Engineer: The target is a DUF7344 domain-containing protein from Halomicrobium, and the name marks a domain of unknown function. The binder is a 64-residue minibinder.
The target sequence is: MSTTSLCLTADAWDDVFHALSAGLRRHVVLALNEASPEEWVQLPEAIAKRADVPGEESVRVQLHHIHLPVLAERDYVEWEADPLRVRRGPAFAEVGSAVECLVEETGGLPEQLVAGRTCAEPVERR
The starting binder is: SPKLIYMYRFLRFLRDILRYLRERDRERFRRFARLIIRLRRSLAGDREARRIARDFLRENVYNQ

Predicted starting complex, target first:
Amino acid sequence: MSTTSLCLTADAWDDVFHALSAGLRRHVVLALNEASPEEWVQLPEAIAKRADVPGEESVRVQLHHIHLPVLAERDYVEWEADPLRVRRGPAFAEVGSAVECLVEETGGLPEQLVAGRTCAEPVERR
Amino acid sequence: SPKLIYMYRFLRFLRDILRYLRERDRERFRRFARLIIRLRRSLAGDREARRIARDFLRENVYNQ
């Protein structure tokens, strides 16, 4: 099997693994894959119905202070606060293609797997 | 190492996918497993990261 996502360097894959190591970040990437390439997506609303996560306010805090900065560091997304919103960044294709490949090879990912509901993982470190 | 922590978290996600597919779709399980095998060859990590990936494949793909 070969896709454009498999053209990434080993270092790019390490960055993609980091980006996709948290359920909230996987949900953001999925939402952006479904949105138009230049569309702003409002958070947490765009992922709240998909993610069975506790409290919208807790999700907003985690997105603002942890997850969007992690994704933006590698230019996967661009984002703004007040209102909290996100769009694809210049490097989005690296992480978006990886998630799309996972969705394609599995025939669709159930929401609890994307969220990682069985995990005891601590909140992502900065 | 910080890379190993992220690797473990991502591998847990992949393990849950493999378990889901094993119960529901053996053909997609095999295809997904082959994707993971190919991705292992792309890892540039240290020797410990390569051992972790090998052990993951043994436990979740080869020993099923």
């Amino acid at each position: 099997m070969s896709t454009t996502s498999l053209c990434l360097t080993a270092d790019a894959w390490d960055d993609v693994f980091h980006a996709l190591s948290a359920g909230l970040r996987r949900h953001v990437v999925l939402a952006l894959n479904e949105a138009s390439p230049e569309e702003w997506v409002q958070l947490p609303e765009a992922i709240a119905k998909r993610a069975d996560v506790p409290g919208e306010e807790s999700v907003r805090v985690q997105l603002h202070h942890i997850h969007l900065p992690v994704l933006a560091e590698r230019d996967y997304v661009e984002w703004e606060a007040d209102p909290l919103r996100v769009r694809r960044g210049p490097a989005f294709a690296e992480v978006g293609s990886a998630v799309e490949c996972l969705v394609e090879e599995t025939g669709g990912l159930p929401e609890q797997l994307v969220a990682g509901r069985t995990c005891a993982e601590p909140v992502e470190r900065r | 190492s910080p890379k190993l922590i992220y690797m473990y978290r991502f591998l847990r996600f992949l393990r849950d996918i493999l378990r889901y597919l094993r119960e529901r779709d053996r053909e997609r399980f095999r295809r997904f497993a082959r994707l993971i095998i190919r991705l292992r060859r792309s890892l540039a990590g240290d020797r410990e990261a390569r051992r972790i990936a090998r052990d993951f494949l043994r436990e979740n793909v080869y020993n099923q």
What does the site on the target look like?

Analyst: It combines helix surfaces with the loops beside them. One region runs from T4 to R26 and offers apolar and aromatic residues such as L6, W13, F17 and L20, with H18 and the acidic D14 among them. The other runs from C101 to R117 and brings L102, L109 and L113, plus the acidic E104 and E105. The binder lays two helices, helix 1 and helix 2, across both. Every structure and every outcome we discuss is the output of a prediction model, not a laboratory measurement. The starting design is the first reference.

Engineer: The first variant carries Y6H in helix 1 and F32I in helix 2. How does it fare?

Analyst: It is inferior by the score, so the reference stays. In the reference, Y6 packs against target H18 and hydrogen-bonds to it, while F32 sits against L102 and T106. The model gives no trustworthy placement for the variant, so its new contacts are unknown. Both changes give up a larger aromatic side chain, which probably costs apolar contact, but the pair can't be separated.

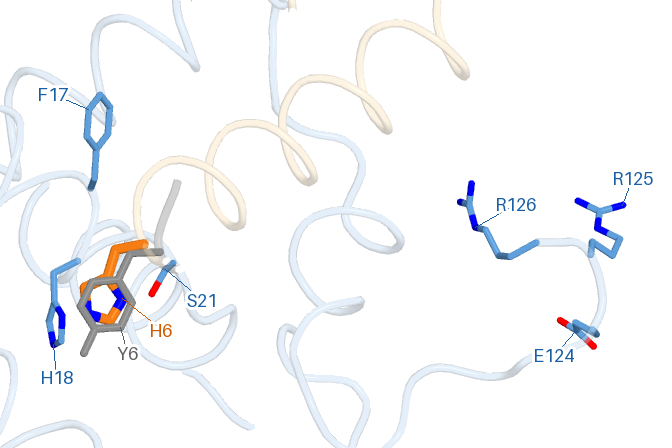
Close-up of Y6H, with the old side chain in gray, the new one in orange and target residues including F17, H18 and S21 in blue. Each close-up shows one of several predicted models, with close polar atoms joined by dashes; the text counts only contacts that most of the models share.

Engineer: Next, Y6Q and F32M, with R38F further along helix 2?

Analyst: This variant comes out behind in the prediction, and the reference is kept. Y6 and F32 have the contacts just described, and R38 lies against target M1. Again the pose is too uncertain to read. Q6 and M32 are flexible and have no ring, which may suit the apolar surfaces less well. What R38F contributes can't be told.

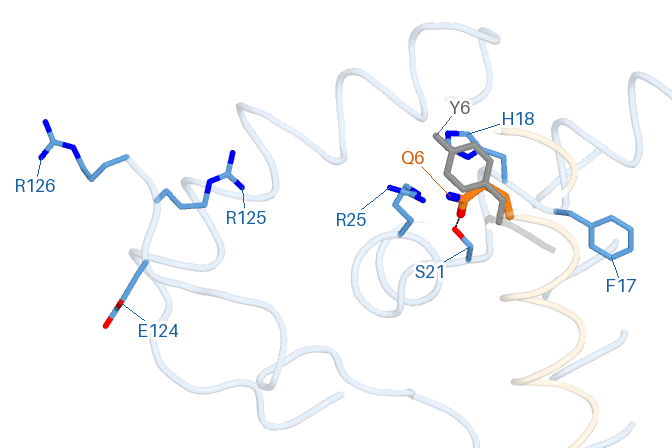
Close-up of Y6Q with target residues including F17, H18 and S21.

Engineer: What about Y6T with F10W, both in helix 1?

Analyst: Predicted affinity falls, and the reference is unchanged. F10 packs on target F17 and L20, next to the place where Y6 meets H18. T6 is much smaller than tyrosine, so it likely leaves some of that surface uncovered. W10 keeps an aromatic ring but is bulkier, and without a reliable pose we can't say whether it fits.

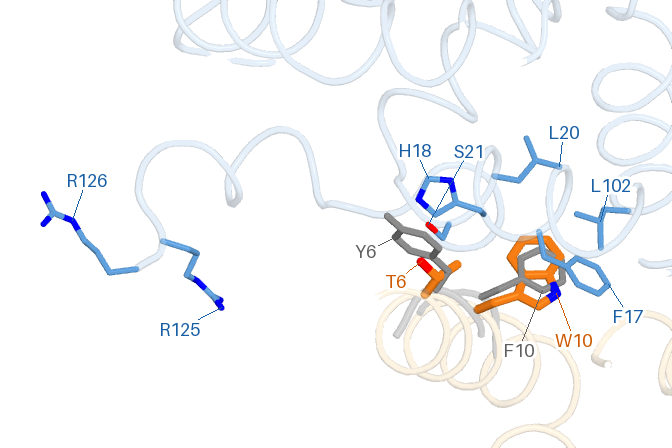
Close-up of Y6T and F10W with target residues including F17, H18, L20 and L102.

Engineer: Then D16Y and I17S in helix 1, together with S42Y in helix 2?

Analyst: The variant is predicted to be harmful, and the reference carries on. D16 has only slight contact with target L113, I17 packs on L109, and S42 packs on W13. The variant's own contacts can't be read with confidence. I17S puts a small polar group where an apolar one met a leucine, a plausible loss, though the two added tyrosines may matter as much.

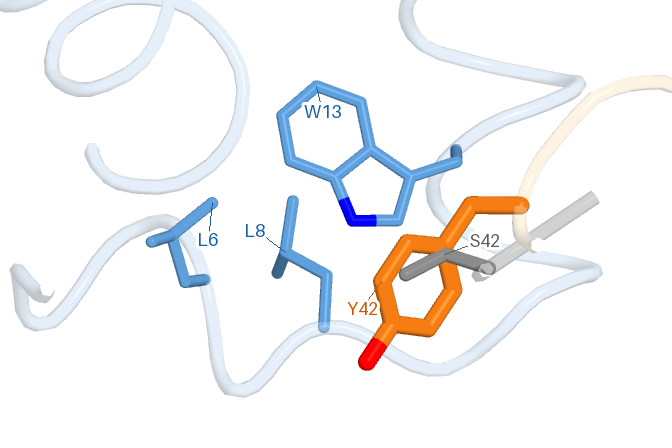
Close-up of S42Y, laid onto the earlier design's pose, with target residues L6, L8 and W13.

Engineer: And F10Y with I17Y?

Analyst: It is far inferior by the score, and the reference holds. F10 rests on target F17 and L20, and I17 on L109. Each new tyrosine brings a hydroxyl group to an apolar contact, and Y17 is also much larger than isoleucine. That could explain a large drop, but the model offers no dependable pose to confirm it.

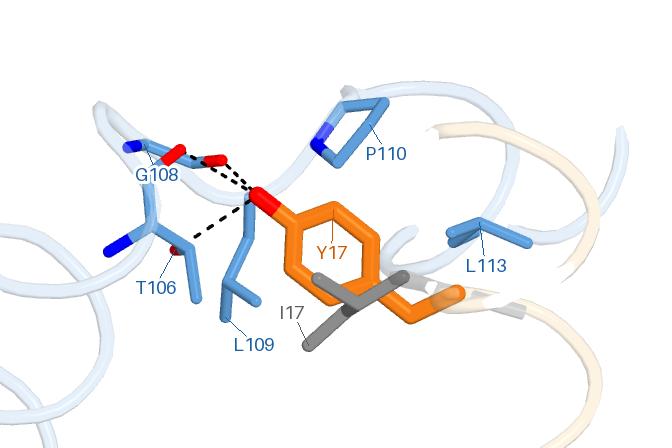
Close-up of I17Y with target residues including T106, L109, P110 and L113.

Engineer: Now L14I in helix 1 and L39I in helix 2?

Analyst: This one comes out ahead in the prediction and becomes the new reference. Position 14 goes from slight contact with target L102 to packing on it. I39 keeps the packing on W13 that L39 had and adds L6. Elsewhere, M7 now reaches F17, F10 reaches L102 and L43 reaches W13. Leucine and isoleucine are equally apolar and the same size, so the gain probably comes from shape, with credit shared between the two changes.

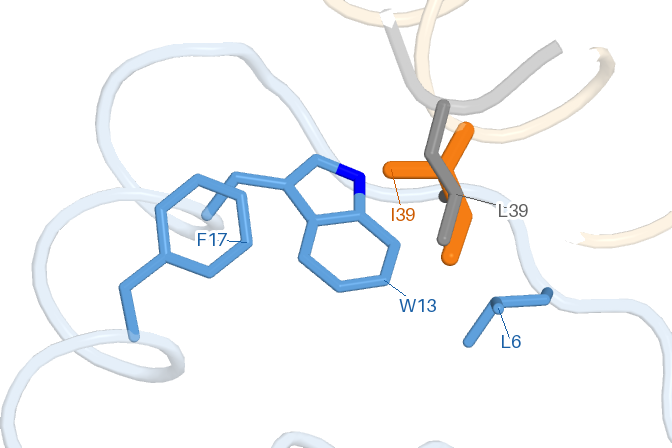
Close-up of L39I with target residues L6, W13 and F17.

Engineer: On that reference, R28L in helix 2 with D46A in the loop?

Analyst: Predicted affinity falls sharply, so both changes are dropped. R28 packs on target T106 and G107, near the acidic E104 and E105. D46 sits close to D14, a like charge, so D46A removes a possible repulsion. Losing the positive charge of R28 beside those acids is the likelier cost, but the variant's pose is not reliable enough to show it.

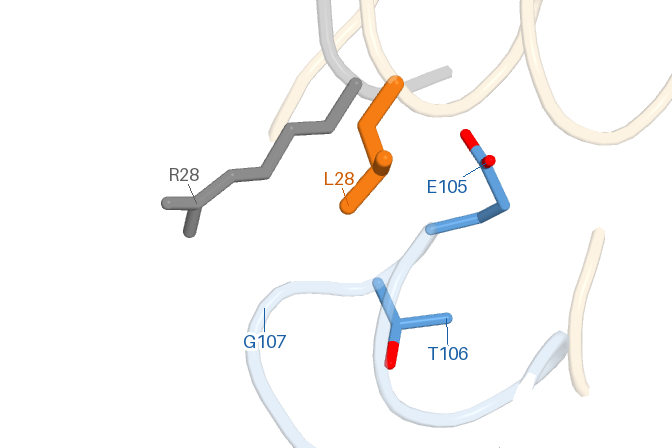
Close-up of R28L, laid onto the earlier design's pose, with target residues E105, T106 and G107.

Engineer: R12D in helix 1, with I39L and S42Q in helix 2?

Analyst: The variant is predicted to be strongly harmful, and the reference stands. I39 packs on target L6 and W13, S42 hydrogen-bonds to W13, and R12 has no steady contact with the target. I39L restores the starting residue. The contacts don't explain so large a drop, and no confident pose exists to show which of the three changes is to blame.

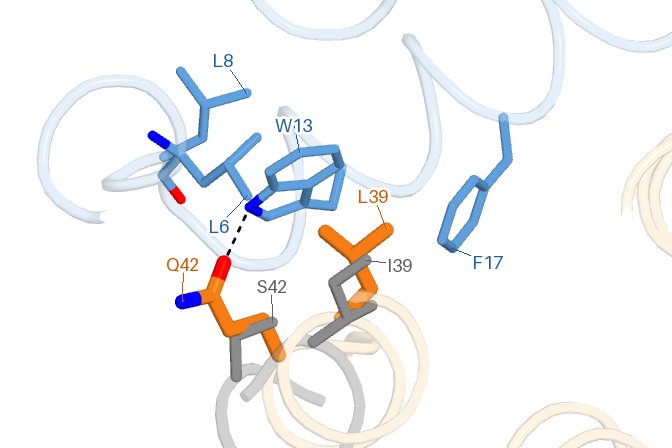
Close-up of S42Q and I39L with target residues L6, L8, W13 and F17.

Engineer: R9M in helix 1 with F32I in helix 2?

Analyst: It falls behind the reference, which is retained. This time the contacts can be read. M9 still packs on target S21, as R9 did. I32 keeps T106 but trades L102 for E105, while L35 loses its packing on C101 and E105. R28 gains a hydrogen bond to the backbone of T106, and R31 packs on E105. Exchanging an apolar neighbor for a charged one probably suits an isoleucine poorly.

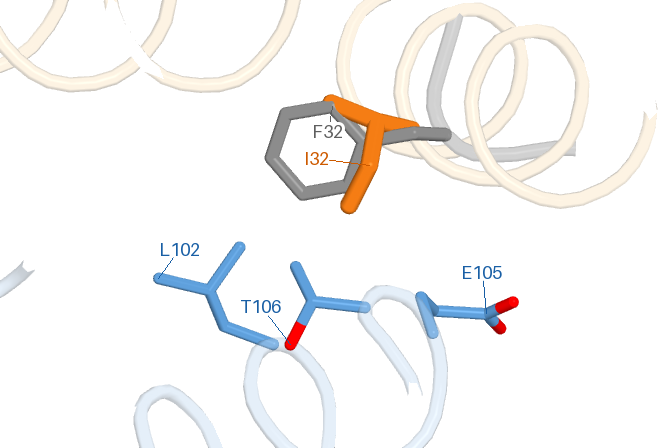
Close-up of F32I with target residues L102, E105 and T106.

Engineer: R9E and F13W, both in helix 1?

Analyst: This variant is far superior by the score and is the new reference. F13 packs on target R26 and V114. W13 keeps both, adds L102, and its side chain hydrogen-bonds to the backbone of L113 and V114. E9 still packs on S21, as R9 did. A larger ring that can also hydrogen-bond is a reasonable explanation, though the two changes were not tested apart.

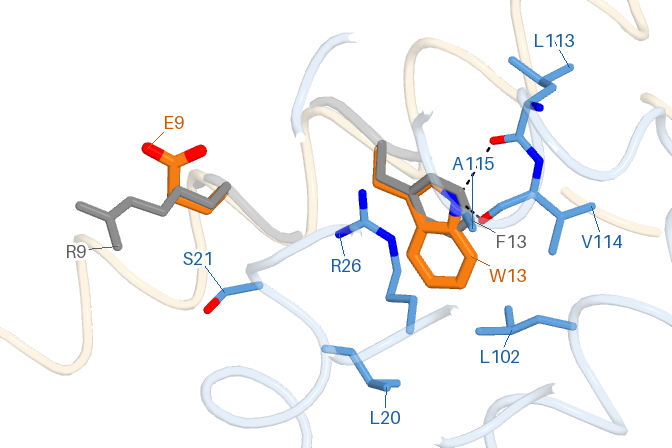
Close-up of F13W and R9E with target residues including S21, R26, L102, L113 and V114.

Engineer: M7L and R12G in helix 1, with S42Q in helix 2?

Analyst: The set is predicted to be helpful and is carried forward as the reference. S42 has only slight contact with the target's L6 to W13 stretch. Q42 hydrogen-bonds to W13 and to the backbone of L6 and L8, and packs on C7. L7 stays on F17, and position 12 has no steady contact before or after. L21 gains T106 and R28 gains the backbone of E104, while I14 loses L102 and both L35 and I39 lose L6. The longer, polar Q42 likely helps, yet S42Q also featured in a variant that did badly, so its partners matter.

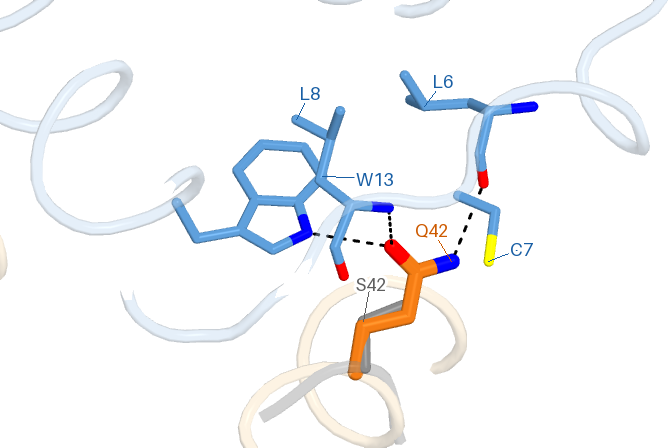
Close-up of S42Q with target residues L6, C7, L8 and W13.

Engineer: D16E in helix 1 with I39L in helix 2?

Analyst: It comes out far behind, and the reference is unaltered. I39 packs on target W13 and F17, and L39 keeps only F17. E16 has the same charge as D16 and, like it, only slight contact, near L113 and R117. Farther away, K3 loses its salt bridge with D14, F10 its packing on L102, and R28 its hydrogen bond to the backbone of E104. Losing those polar links fits the drop, though which change sets it off is unclear.

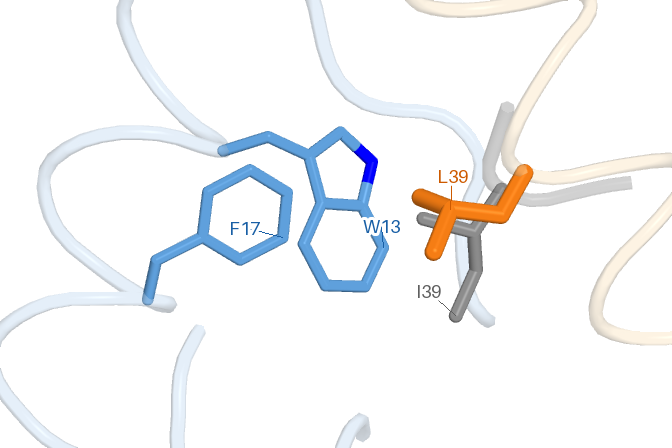
Close-up of I39L with target residues W13 and F17.

Engineer: R28N with Q42M, both in helix 2?

Analyst: A large predicted loss, so the reference remains. R28 hydrogen-bonds to the backbone of target E104 and packs on T106 and G107, while Q42 holds W13 and the backbone of L6 and L8. N28 is shorter and uncharged, and M42 has no polar group to replace those hydrogen bonds. Either could be costly, but the model commits to no pose.

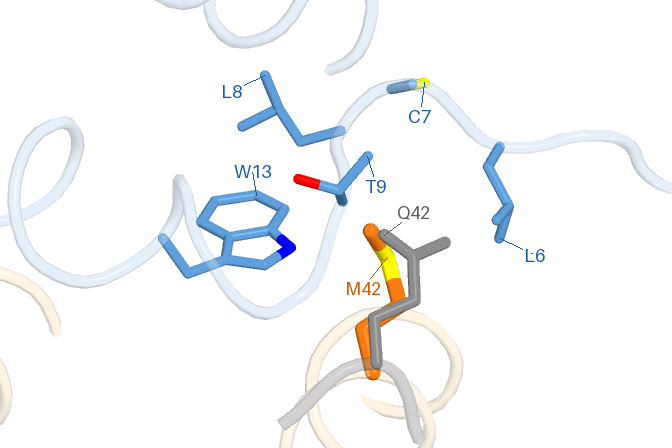
Close-up of Q42M with target residues including L6, C7, L8 and W13.

Engineer: Y6L in helix 1 with L35A in helix 2?

Analyst: Predicted affinity drops steeply, and the reference stays put. Y6 packs on target F17 and H18 and hydrogen-bonds to H18; L35 packs on C101, L102 and E105. L6 can't make that hydrogen bond, and A35 has much less side chain to cover its neighbors. Both losses are plausible causes, but the variant's pose is uncertain.

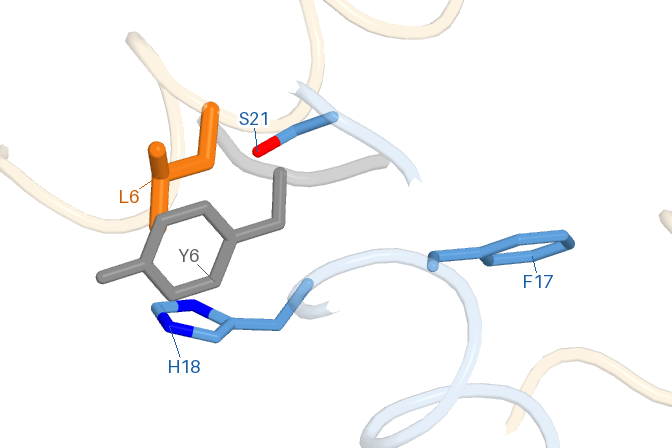
Close-up of Y6L with target residues F17, H18 and S21.

Engineer: F32Y and I39Y, a pair of tyrosines in helix 2?

Analyst: The pair is much inferior by the score, and the reference is kept. F32 lies against target L102 and T106, and I39 against W13 and F17. F32Y preserves the ring but adds a hydroxyl group, while I39Y is a far bulkier replacement. Crowding at position 39 may be the larger problem, but without a settled pose that is a guess.

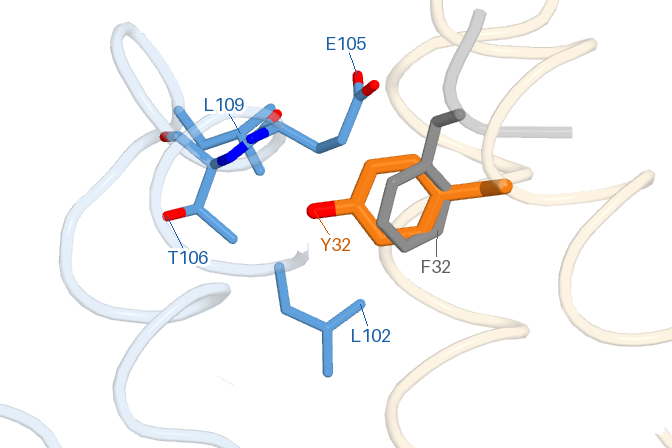
Close-up of F32Y with target residues L102, E105, T106 and L109.

Engineer: W13N in helix 1 with L35V in helix 2?

Analyst: The variant is predicted to be very harmful, so neither change is kept. The binder's W13 packs on target L20, R26 and L102, and its side chain hydrogen-bonds to the backbone of L113. N13 is small and polar and has no ring, so it probably gives up most of that packing. L35V trims a side chain that meets C101, L102 and E105, and may add to the loss. The new pose can't be trusted for detail.

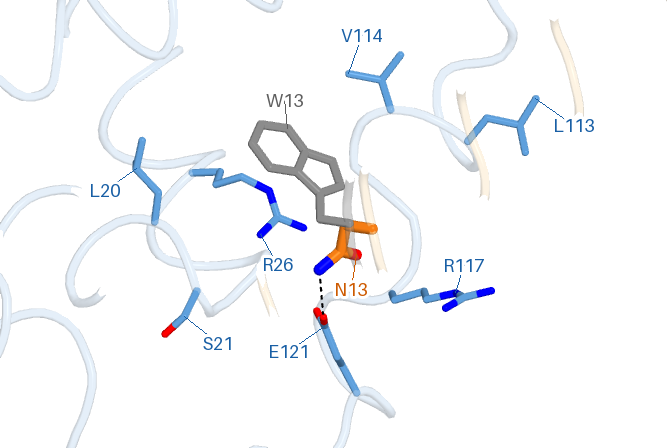
Close-up of W13N with target residues including L20, R26, L113 and V114.

Engineer: Y6N in helix 1, R38T in helix 2 and D46R in the loop?

Analyst: It is predicted to be harmless, level with the reference, and is not carried forward. N6 still packs on target F17 and H18 but loses the hydrogen bond to H18. Position 38 has slight contact at best, before and after. R46 turns a like-charge approach to D14 into salt bridges with D11 and D14, and packs on A10. R28 loses its hydrogen bond to the backbone of E104. The new charge pairing may offset the losses.

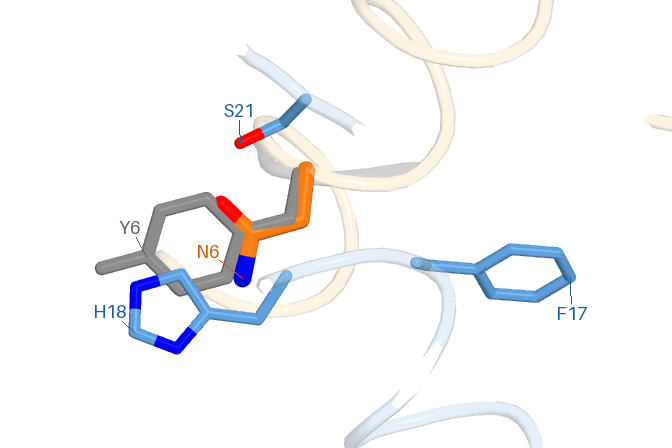
Close-up of Y6N with target residues F17, H18 and S21.

Engineer: I36V, R38A and L43M, all in helix 2?

Analyst: This variant ends up far behind, and the reference is undisturbed. L43 packs on target W13 and F17, and M43 keeps only F17. Y6 also loses its packing on F17. Positions 36 and 38 go from slight contact to none that is steady. Less apolar coverage of W13 and F17 points the right way, but these shifts look small for so large a drop.

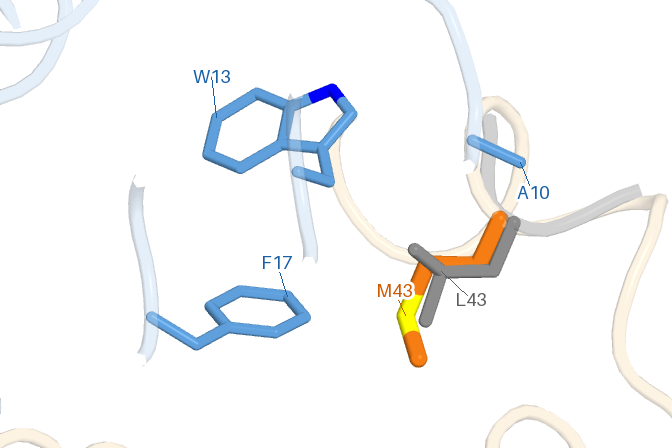
Close-up of L43M with target residues A10, W13 and F17.

Engineer: I14V and D16I, both in helix 1?

Analyst: There is no real difference by the score, so the reference is retained. V14 loses the slight contact I14 had with target L102, and F10 stops packing on L102. Meanwhile I16 packs on G116, where D16 had only slight contact. A small apolar gain may balance a small loss.

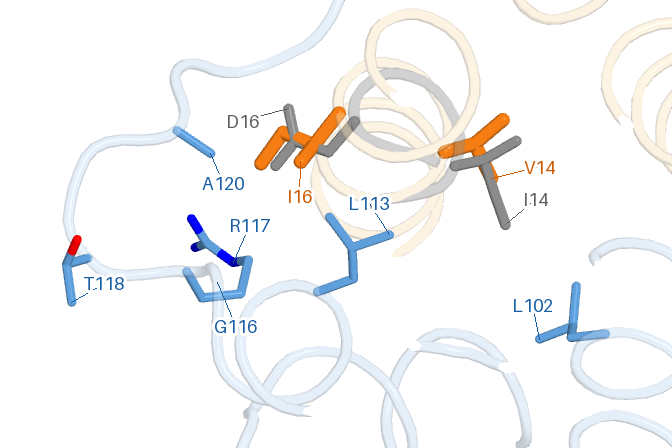
Close-up of D16I and I14V with target residues including L102, L113, G116 and R117.

Engineer: Which design is the overall best, then?

Analyst: It is the reference set by M7L, R12G and S42Q, which also carries L14I, L39I, R9E and F13W. It is far superior to the starting design by the score, and its modelled interface is confident. Whether it binds in reality is unknown.
The final binder is: SPKLIYLYEFLGWIRDILRYLRERDRERFRRFARLIIRIRRQLAGDREARRIARDFLRENVYNQ

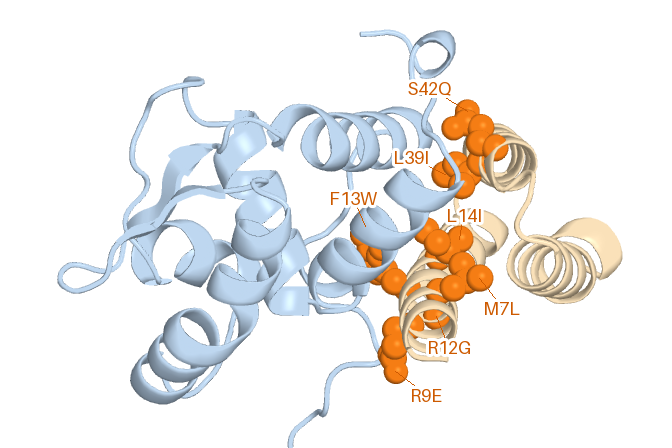
The whole final complex, with the target in pale blue, the binder in pale orange and the side chains that differ from the start as orange spheres.

Engineer: What does this target want from a binder?

Analyst: The predictions favor a broad apolar face with polar contacts around it. In helix 1, F10 covers target F17, L20 and L102, and I17 covers L109; the polar or bulkier replacements tried there sit in losing variants. Position 13 favors a large aromatic that can also hydrogen-bond: W13 arrives with the largest gain, and W13N appears in a steep loss. At position 6, Y looks best against F17 and H18, though N is tolerated when D46R comes with it.

In helix 2, F32 and L35 cover the L102 to T106 side, and every replacement tried at either position falls behind. I39 and L43 cover W13 and F17. Isoleucine is favored at 39, where L and Y both accompany large losses, and L43M accompanies another.

Engineer: And the polar positions?

Analyst: The acidic patches favor positive charge. K3 pairs with D14, R31 with E105, and R28 reaches the backbone of E104; both variants that remove R28 do much worse. D46 is a like charge near D14, and D46R forms salt bridges there without raising the overall prediction. Position 42 favors a side chain long and polar enough to hydrogen-bond around L6, L8 and W13, as Q does in the final design, while Y and M appear only in losing variants.

So the things to avoid are polar or undersized side chains on the apolar face, oversized ones at 17 and 39, and the loss of R28. Positions 12 and 38 have little steady contact and teach little. Every variant combines changes, so these are leanings for each position, not isolated effects.